The site addressed here, on a cell wall hydrolase from Sphingomonas, is a largely helical surface where nonpolar side chains lie among charged and polar ones. The problem for a binder, here an 89-residue minibinder, is to bury the nonpolar patches without leaving their polar neighbours unsatisfied. All structures and outcomes below are computed by a structure prediction model rather than measured, and real binding may differ.

Target sequence: MTKRRSIVMRVLIVAAGVFGAQAATAAVPAADTPPITVAAATDPQEVECMAKAIVREAGNQPERGQVAIAQVIRTRMKSGRFAPSACGVVKQRGQFFDPDAYNPSRTTSRWTNAIRIATETLNGLGEEVAPGALFFRSARATLKQRIRIVQIADHIFYR

Starting binder sequence: MSLEPRPGETPDEEFDRLEALLRGAGVDLAASRARYDAASPEDKQTLLLILGALIYVQLRKAGLKPSPGASPEERAERFERFLEFFARQ

The predicted pose of the binder on its target:
Amino acid sequence: MTKRRSIVMRVLIVAAGVFGAQAATAAVPAADTPPITVAAATDPQEVECMAKAIVREAGNQPERGQVAIAQVIRTRMKSGRFAPSACGVVKQRGQFFDPDAYNPSRTTSRWTNAIRIATETLNGLGEEVAPGALFFRSARATLKQRIRIVQIADHIFYR
Amino acid sequence: MSLEPRPGETPDEEFDRLEALLRGAGVDLAASRARYDAASPEDKQTLLLILGALIYVQLRKAGLKPSPGASPEERAERFERFLEFFARQ
Repeated sequence: MTKRRSIVMRVLIVAAGVFGAQAATAAVPAADTPPITVAAATDPQEVECMAKAIVREAGNQPERGQVAIAQVIRTRMKSGRFAPSACGVVKQRGQFFDPDAYNPSRTTSRWTNAIRIATETLNGLGEEVAPGALFFRSARATLKQRIRIVQIADHIFYR
Repeated sequence: MSLEPRPGETPDEEFDRLEALLRGAGVDLAASRARYDAASPEDKQTLLLILGALIYVQLRKAGLKPSPGASPEERAERFERFLEFFARQ
């Protein structure tokens, strides 16, 4: 014995008496815009710390060498083995320098280029020029316990 | 890339122009505005460089980077596409 069950769903359309345009114009949230690109990569302090490192370590190097240093800092930030911020990476004892104590000229093409490279690098732009590099040294020196990745002008980059 | 200031444009006017472009792209600049308003003249210049670089970043992500040697008309067309693209984001 099979019983048929009919379920009749009545859809009641209730006409709302008043839609206030001002109540309906409550600002549409911009929640679908991923804040990751804006929030993570737009901190001016982070850009400045990285730019200072570029000028100090590679100010006289070709752009590929400057990008490589910016990418070393970014790779360290993501590695879990170093500080999670550009300022933190640059400040780490025995690694770079104190960026608060370094005040390069702000009116030079070196500064303008370093700010551009840092901003682009922190926003995930730029081709990998030294993939996976965490260290670099003058080409006149060698890190014997590290895997050599590439030489770019006067620097050798290592993993 | 940095967007050049217009003739006679002050730093404050440049910031307002760059902020409007980035806001049209849906970029929240409230923190950058607050920092700019509080900054020394030297620090204002660095913040303008950062904003200009962020516009280049948004152009690159949208595939709308300017071509070398583009005419004024071509730049205007790419700027209109920039606004349309980022208004949809």

The starting design, which is the first template, lays its third helix across the site. Each trial mutates the template, meaning the best design so far, and is compared with it. All mutations are in the binder.

In trial 1, predicted affinity following p.Glu42Leu/p.Thr46Ser/p.Ile50Met/p.Leu54Phe turns out far lower. In the template, these four positions form a stripe along helix 3: Glu42 lies against target Arg106, Thr46 hydrogen-bonds to target Trp111 and touches Ile115, Ile50 sits among target Pro44, Val47 and Ile115, and Leu54 covers target Thr119. The variant cannot be placed reliably. Reshaping so much of the stripe probably spoils its fit, though no single mutation can be blamed.

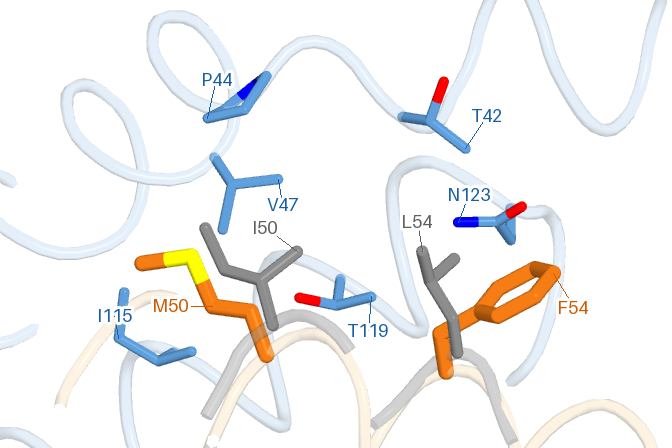
Binder p.Ile50Met/p.Leu54Phe near target Pro44, Val47, Ile115 and Thr119, with old side chains gray, new ones orange and target residues blue. Each close-up shows one of several predicted models, with close polar atoms joined by dashes; the text counts only contacts that most of the models share.

In trial 2, the binder carrying p.Glu42Ala/p.Thr46Ser/p.Arg60Tyr/p.Gln89Leu is computed to bind much less favorably than the template. No dependable binding mode emerges. Serine keeps the hydroxyl of Thr46 but lacks its methyl group, which may matter for packing against target Trp111 and Ile115. The binder also loses its acid beside target Arg106 and gains a rigid ring at position 60, where arginine rested on target Leu125. Gln89 had no persistent contact.

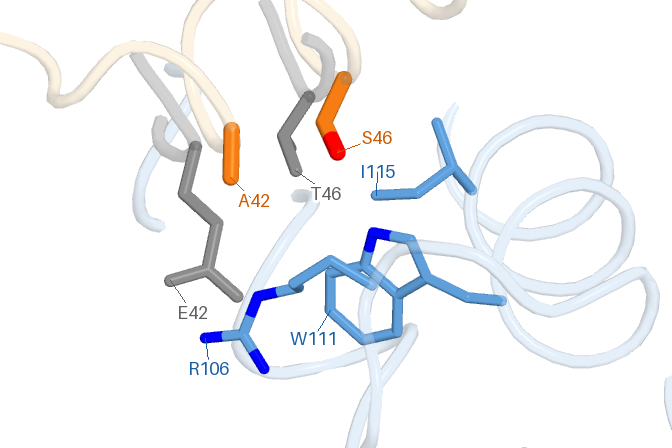
Binder p.Thr46Ser/p.Glu42Ala with target Arg106, Trp111 and Ile115.

Trial 3 models p.Glu42Val/p.Ile50Val/p.Leu54Lys/p.Gln89Met, which appears to impair binding severely. The position of the binder is again uncertain. Valine is one carbon shorter than Ile50 and may underfill the space between target Pro44, Val47 and Ile115, while Lys54 brings a charge to where leucine covered target Thr119. Either could be costly, even with Thr46 intact.

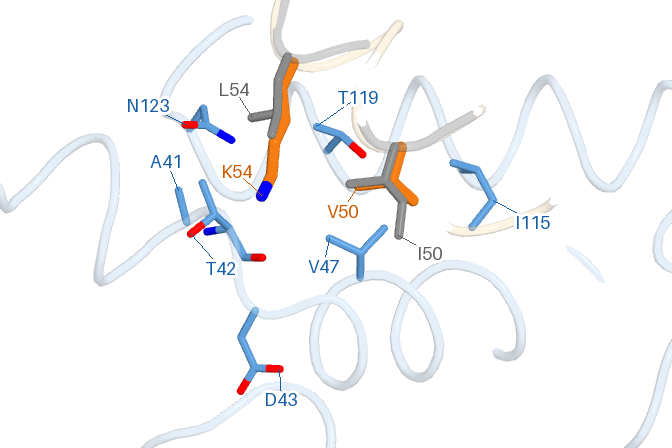
Binder p.Ile50Val/p.Leu54Lys with target Val47, Ile115 and Thr119.

In trial 4, expected affinity after p.Val27Ile/p.Arg35Ala/p.Thr46Pro/p.Gln89Met is much lower. The model settles on no clear arrangement. Proline is a natural suspect, since it lacks a hydroxyl to bond with target Trp111 and tends to distort helices. However, binder Val27 and Arg35, which touched target Val38 and Pro44 respectively, change at the same time.

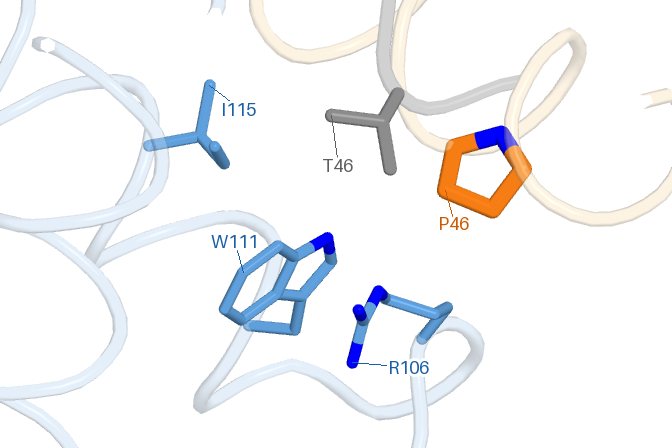
Binder p.Thr46Pro with target Arg106, Trp111 and Ile115.

In trial 5, the binder with p.Arg35Ala/p.Glu42Phe/p.Thr46Asp/p.Lys61Arg compares very unfavorably with the template in predicted binding. Asp46 keeps the hydrogen bond to target Trp111 and forms a salt bridge with target Arg106, but it leaves Ile115 and approaches the like charge of target Glu48. Binder Phe42 finds no stable partner, Ala35 still touches target Pro44, and Arg61 trades target Leu125 for a hydrogen bond to the Asn123 backbone. As the binder shifts, its Leu49 leaves target Thr112. The new polar bonds seem not to repay the repulsion and lost packing.

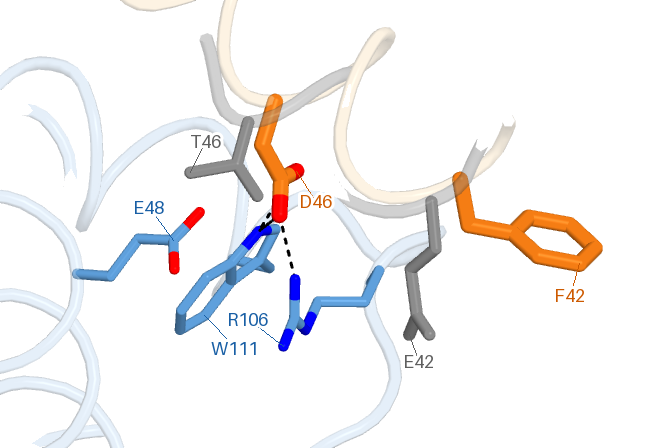
Binder p.Thr46Asp/p.Glu42Phe with target Glu48, Arg106 and Trp111.

Modelled in trial 6 is p.Ser32Thr/p.Leu49Ala/p.Leu54Gln/p.Arg60Met, and it appears to enhance binding. The binder adopts a different pose, in which Thr32, on helix 2, meets target Pro44. Met60 keeps the contact with target Leu125, an uncharged chain being a reasonable match for leucine. Ala49 only grazes target Thr112 and Ile115, and Gln54 only brushes target Ala41, Thr42, Thr119 and Asn123, where both leucines had made firmer contacts. Less bulk at position 49 may let the helix settle differently, but the credit cannot be divided. This variant becomes the template.

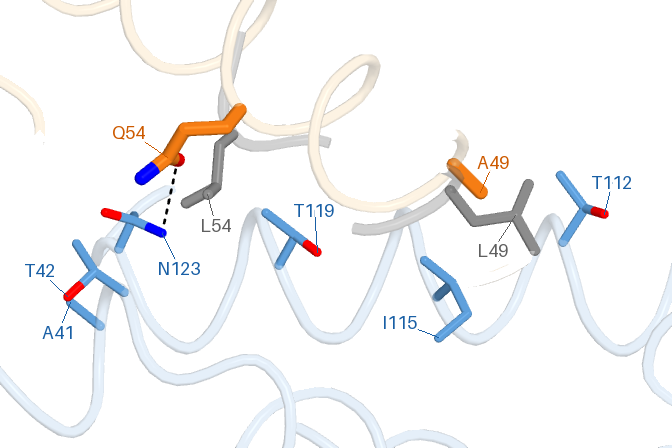
Binder p.Leu54Gln/p.Leu49Ala with target Thr112, Ile115, Thr119 and Asn123.

In trial 7, computed affinity following p.Gly26Asp/p.Ala53Ser/p.Gln54Trp/p.Gln58Tyr falls sharply. In another pose, Trp54 lies on target Thr42 and Pro44, Tyr58 reaches target Ile36, and Asp26 skims the target from Pro35 to Val38. Ser53 stays on target Thr119, as alanine did. The large rings may draw the helix out of its better seating, and added contacts evidently need not mean stronger predicted binding.

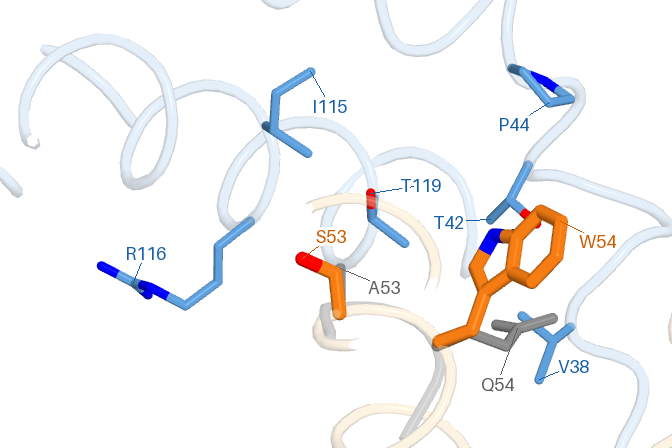
Binder p.Gln54Trp/p.Ala53Ser with target Thr42, Pro44 and Thr119.

In trial 8, the binder carrying p.Leu29Val/p.Ala34Arg/p.Gln54Leu/p.Phe85Glu is predicted to bind more favorably than the template. The restored Leu54 sits against target Thr119, replacing the light contacts of glutamine. Binder positions 29 and 34 are off the interface before and after, and Glu85 gives up the contact of phenylalanine with target Arg10. With a shift in pose, binder Ala53 gains target Arg116, while Thr32 leaves target Pro44 and Ile50 leaves target Ile115. Leucine against the threonine methyl is a plausible source of the gain, although it is not tested alone. All four mutations pass into the template.

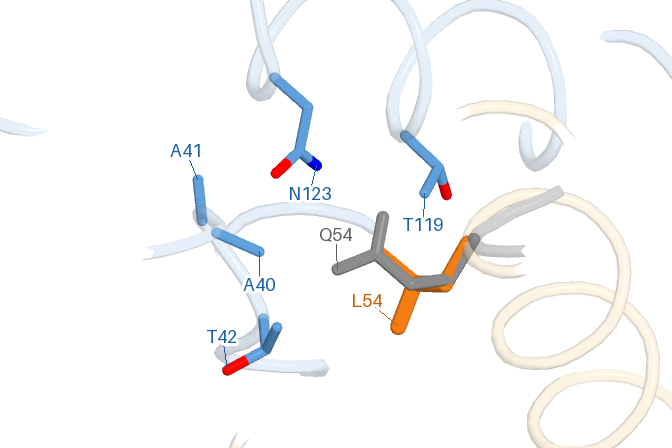
Binder p.Gln54Leu with target Thr42, Thr119 and Asn123.

Trial 9 models p.Leu3Pro/p.Gly26Glu/p.Gln45Arg/p.Lys61Gln, which appears to weaken binding greatly. No trustworthy pose is found. Binder Gln45 lay lightly against target Arg106 and Thr107, so arginine there might be repelled. Binder Lys61 only skimmed target Pro34 and Asn123, and Leu3 and Gly26 had no lasting partners. Such slight contacts do not readily explain so large a loss.

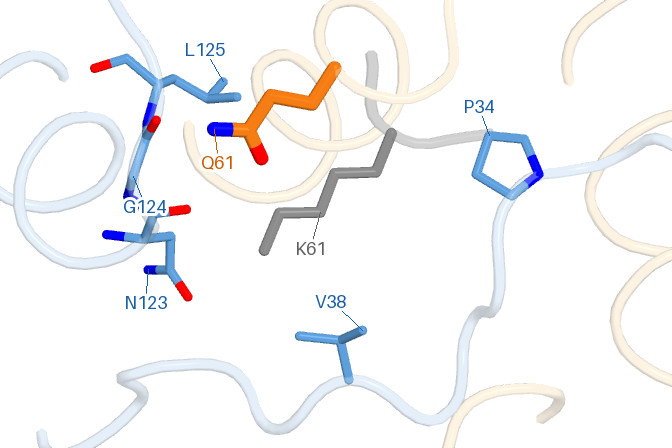
Binder p.Lys61Gln with target Pro34, Asn123 and Leu125.

In trial 10, modelled affinity after p.Lys61Asp/p.Ala62Thr/p.Glu73Trp/p.Ala76Met turns out far lower. The pose changes, Asp61 loses the faint contacts of lysine, and Trp73, on helix 4, just reaches target Lys3. Binder positions 62 and 76 remain clear of the target. The contacts leave the result unexplained, and an effect on the binder's own fold is possible.

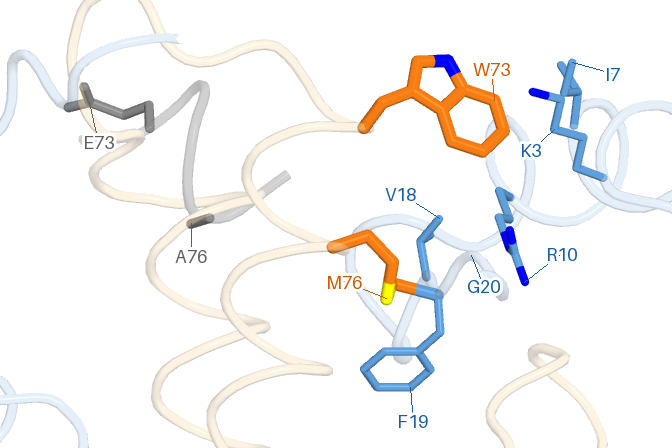
Binder p.Glu73Trp/p.Ala76Met with target Lys3, Ile7 and Arg10.

In trial 11, the binder with p.Ala31Ser/p.Tyr56Phe/p.Glu77Lys/p.Arg81His is computed to bind comparably to the template. Phe56 covers target Val11, Glu120 and Leu125 just as tyrosine did, suggesting that the ring matters more than the hydroxyl. Ser31 touches target Pro44 more loosely than alanine, and positions 77 and 81 stay off the interface. A shift gives binder Glu42 a hydrogen bond to the backbone of target Arg106, with no net benefit. The template is retained.

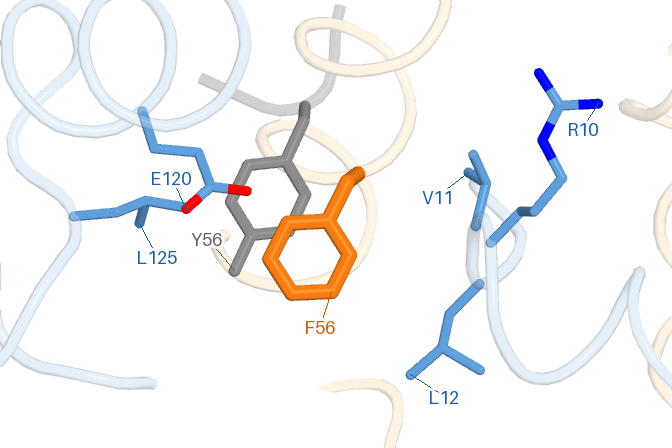
Binder p.Tyr56Phe with target Val11, Glu120 and Leu125.

Modelled in trial 12 is p.Ala31Phe/p.Gly63Arg/p.Glu74Asp/p.Ala76Phe, and it appears to impair binding. Only position 31 touches the target. Alanine fitted against target Pro44, whereas phenylalanine lies on target Asp43, a poor partner for a nonpolar ring. The binder shifts and its Arg35 meets Pro44. Position 31 may have room only for a small residue, though the other mutations could act through the fold.

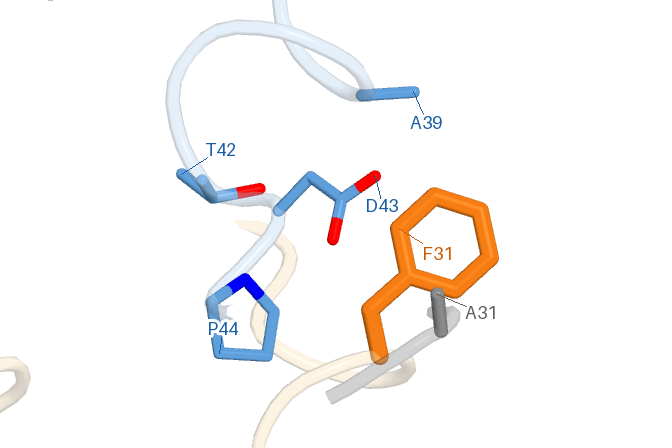
Binder p.Ala31Phe with target Thr42, Asp43 and Pro44.

In trial 13, predicted affinity following p.Glu42Leu/p.Leu48Asp/p.Ala49Leu/p.Phe79Met turns out lower. In a different pose, Leu49 adds target Val14 and Thr112 to the Ile115 contact of alanine, Asp48 forms a salt bridge with target Arg10, and Met79 meets target Ala15 and Ala16. Binder Leu42 keeps target Arg106 but loses Thr107. The result is consistent with a preference for alanine at position 49, as in trial 6, although the mutation is isolated in neither trial.

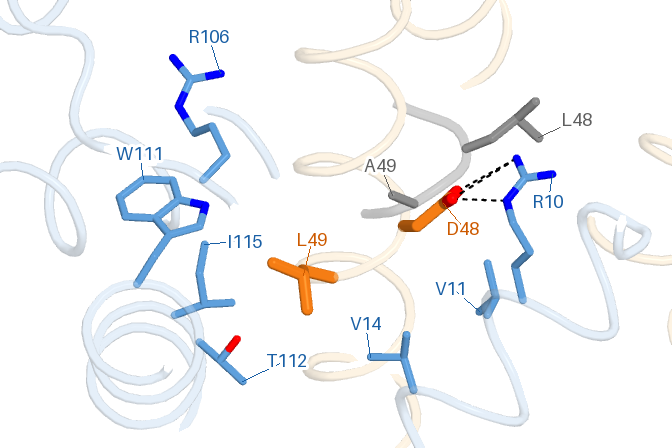
Binder p.Ala49Leu/p.Leu48Asp with target Arg10, Val14, Thr112 and Ile115.

In trial 14, the binder carrying p.Thr46Phe/p.Ile50Ser/p.Ala53Asn/p.Val57Gly is expected to bind far less favorably than the template. It has no well-defined position on the target. Phe46 cannot supply the side-chain hydrogen bond to target Trp111, Ser50 offers little to target Pro44 and Val47, and Asn53 may crowd target Arg116 and Thr119. Gly57 removes the side chain that met target Glu120, Asn123 and Leu125, and may also destabilize the helix.

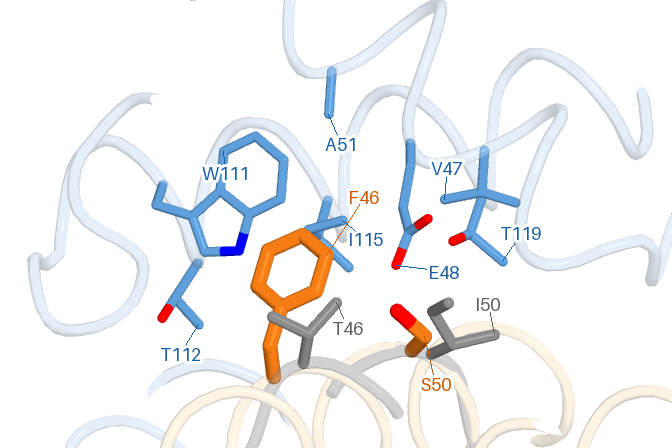
Binder p.Thr46Phe/p.Ile50Ser with target Val47, Trp111 and Ile115.

Trial 15 models p.Glu4Val/p.Glu42Tyr/p.Glu77Phe/p.Phe79Thr, which appears to leave binding essentially unaffected. Like glutamate, Tyr42 lies along target Arg106 and Thr107, and it adds a hydrogen bond to the Arg106 backbone, so a negative charge seems dispensable here. Val4 drops the contact with target Arg5, positions 77 and 79 stay clear, and a shift returns binder Ile50 to target Ile115. Gains and losses may cancel, and the template stands.

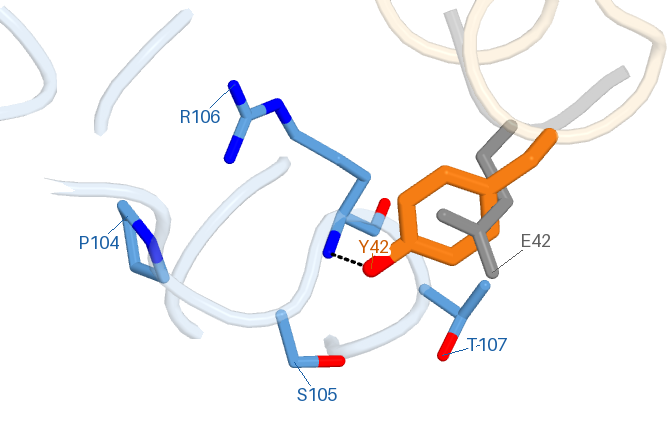
Binder p.Glu42Tyr with target Arg106 and Thr107.

The best design overall is that of trial 8, which has a confidently modelled interface and is predicted to bind better than the start. It carries p.Leu29Val/p.Ser32Thr/p.Ala34Arg/p.Leu49Ala/p.Arg60Met/p.Phe85Glu, with position 54 back at its original leucine.

Final binder sequence: MSLEPRPGETPDEEFDRLEALLRGAGVDVAATRRRYDAASPEDKQTLLAILGALIYVQLMKAGLKPSPGASPEERAERFERFLEEFARQ

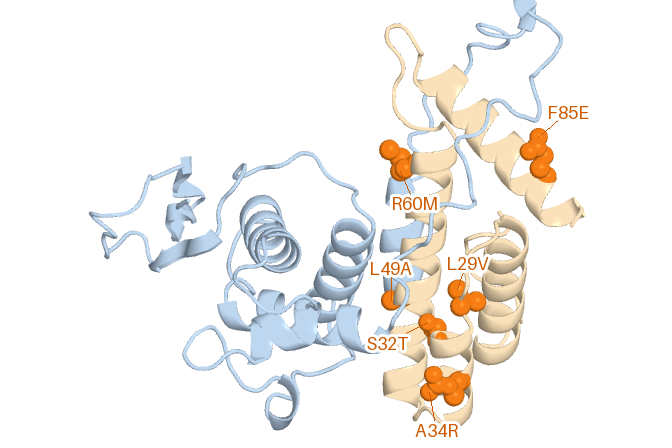
The final complex, with the target pale blue, the binder pale orange and side chains that differ from the start as orange spheres.

The predictions favor a binder whose third helix presents a closely fitted, mostly nonpolar face to this target. Binder Thr46 supplies a hydrogen bond to target Trp111 together with packing on Ile115, and Ile50 fills the space by target Pro44 and Val47. Every variant altering either fares far worse, always with other mutations present. Alanine is favored at binder positions 49 and 53, opposite target Ile115, Arg116 and Thr119, with leucine at 54 over Thr119. Around target Leu125, the favored set is an aromatic ring at binder position 56, valine at 57 and methionine at 60.

At the rim, the predictions favor a small binder residue at 31 against target Pro44 and accept glutamate or tyrosine at 42. Binder Arg35 and Asp43 form salt bridges with target Glu48 and Arg106, respectively. The modelled results argue against an acid at binder position 46 near target Glu48, bulky rings at 31, 46 or 54, and replacing Lys61, although its role is unclear. Extra peripheral contacts that come with a displaced helix are generally not rewarded.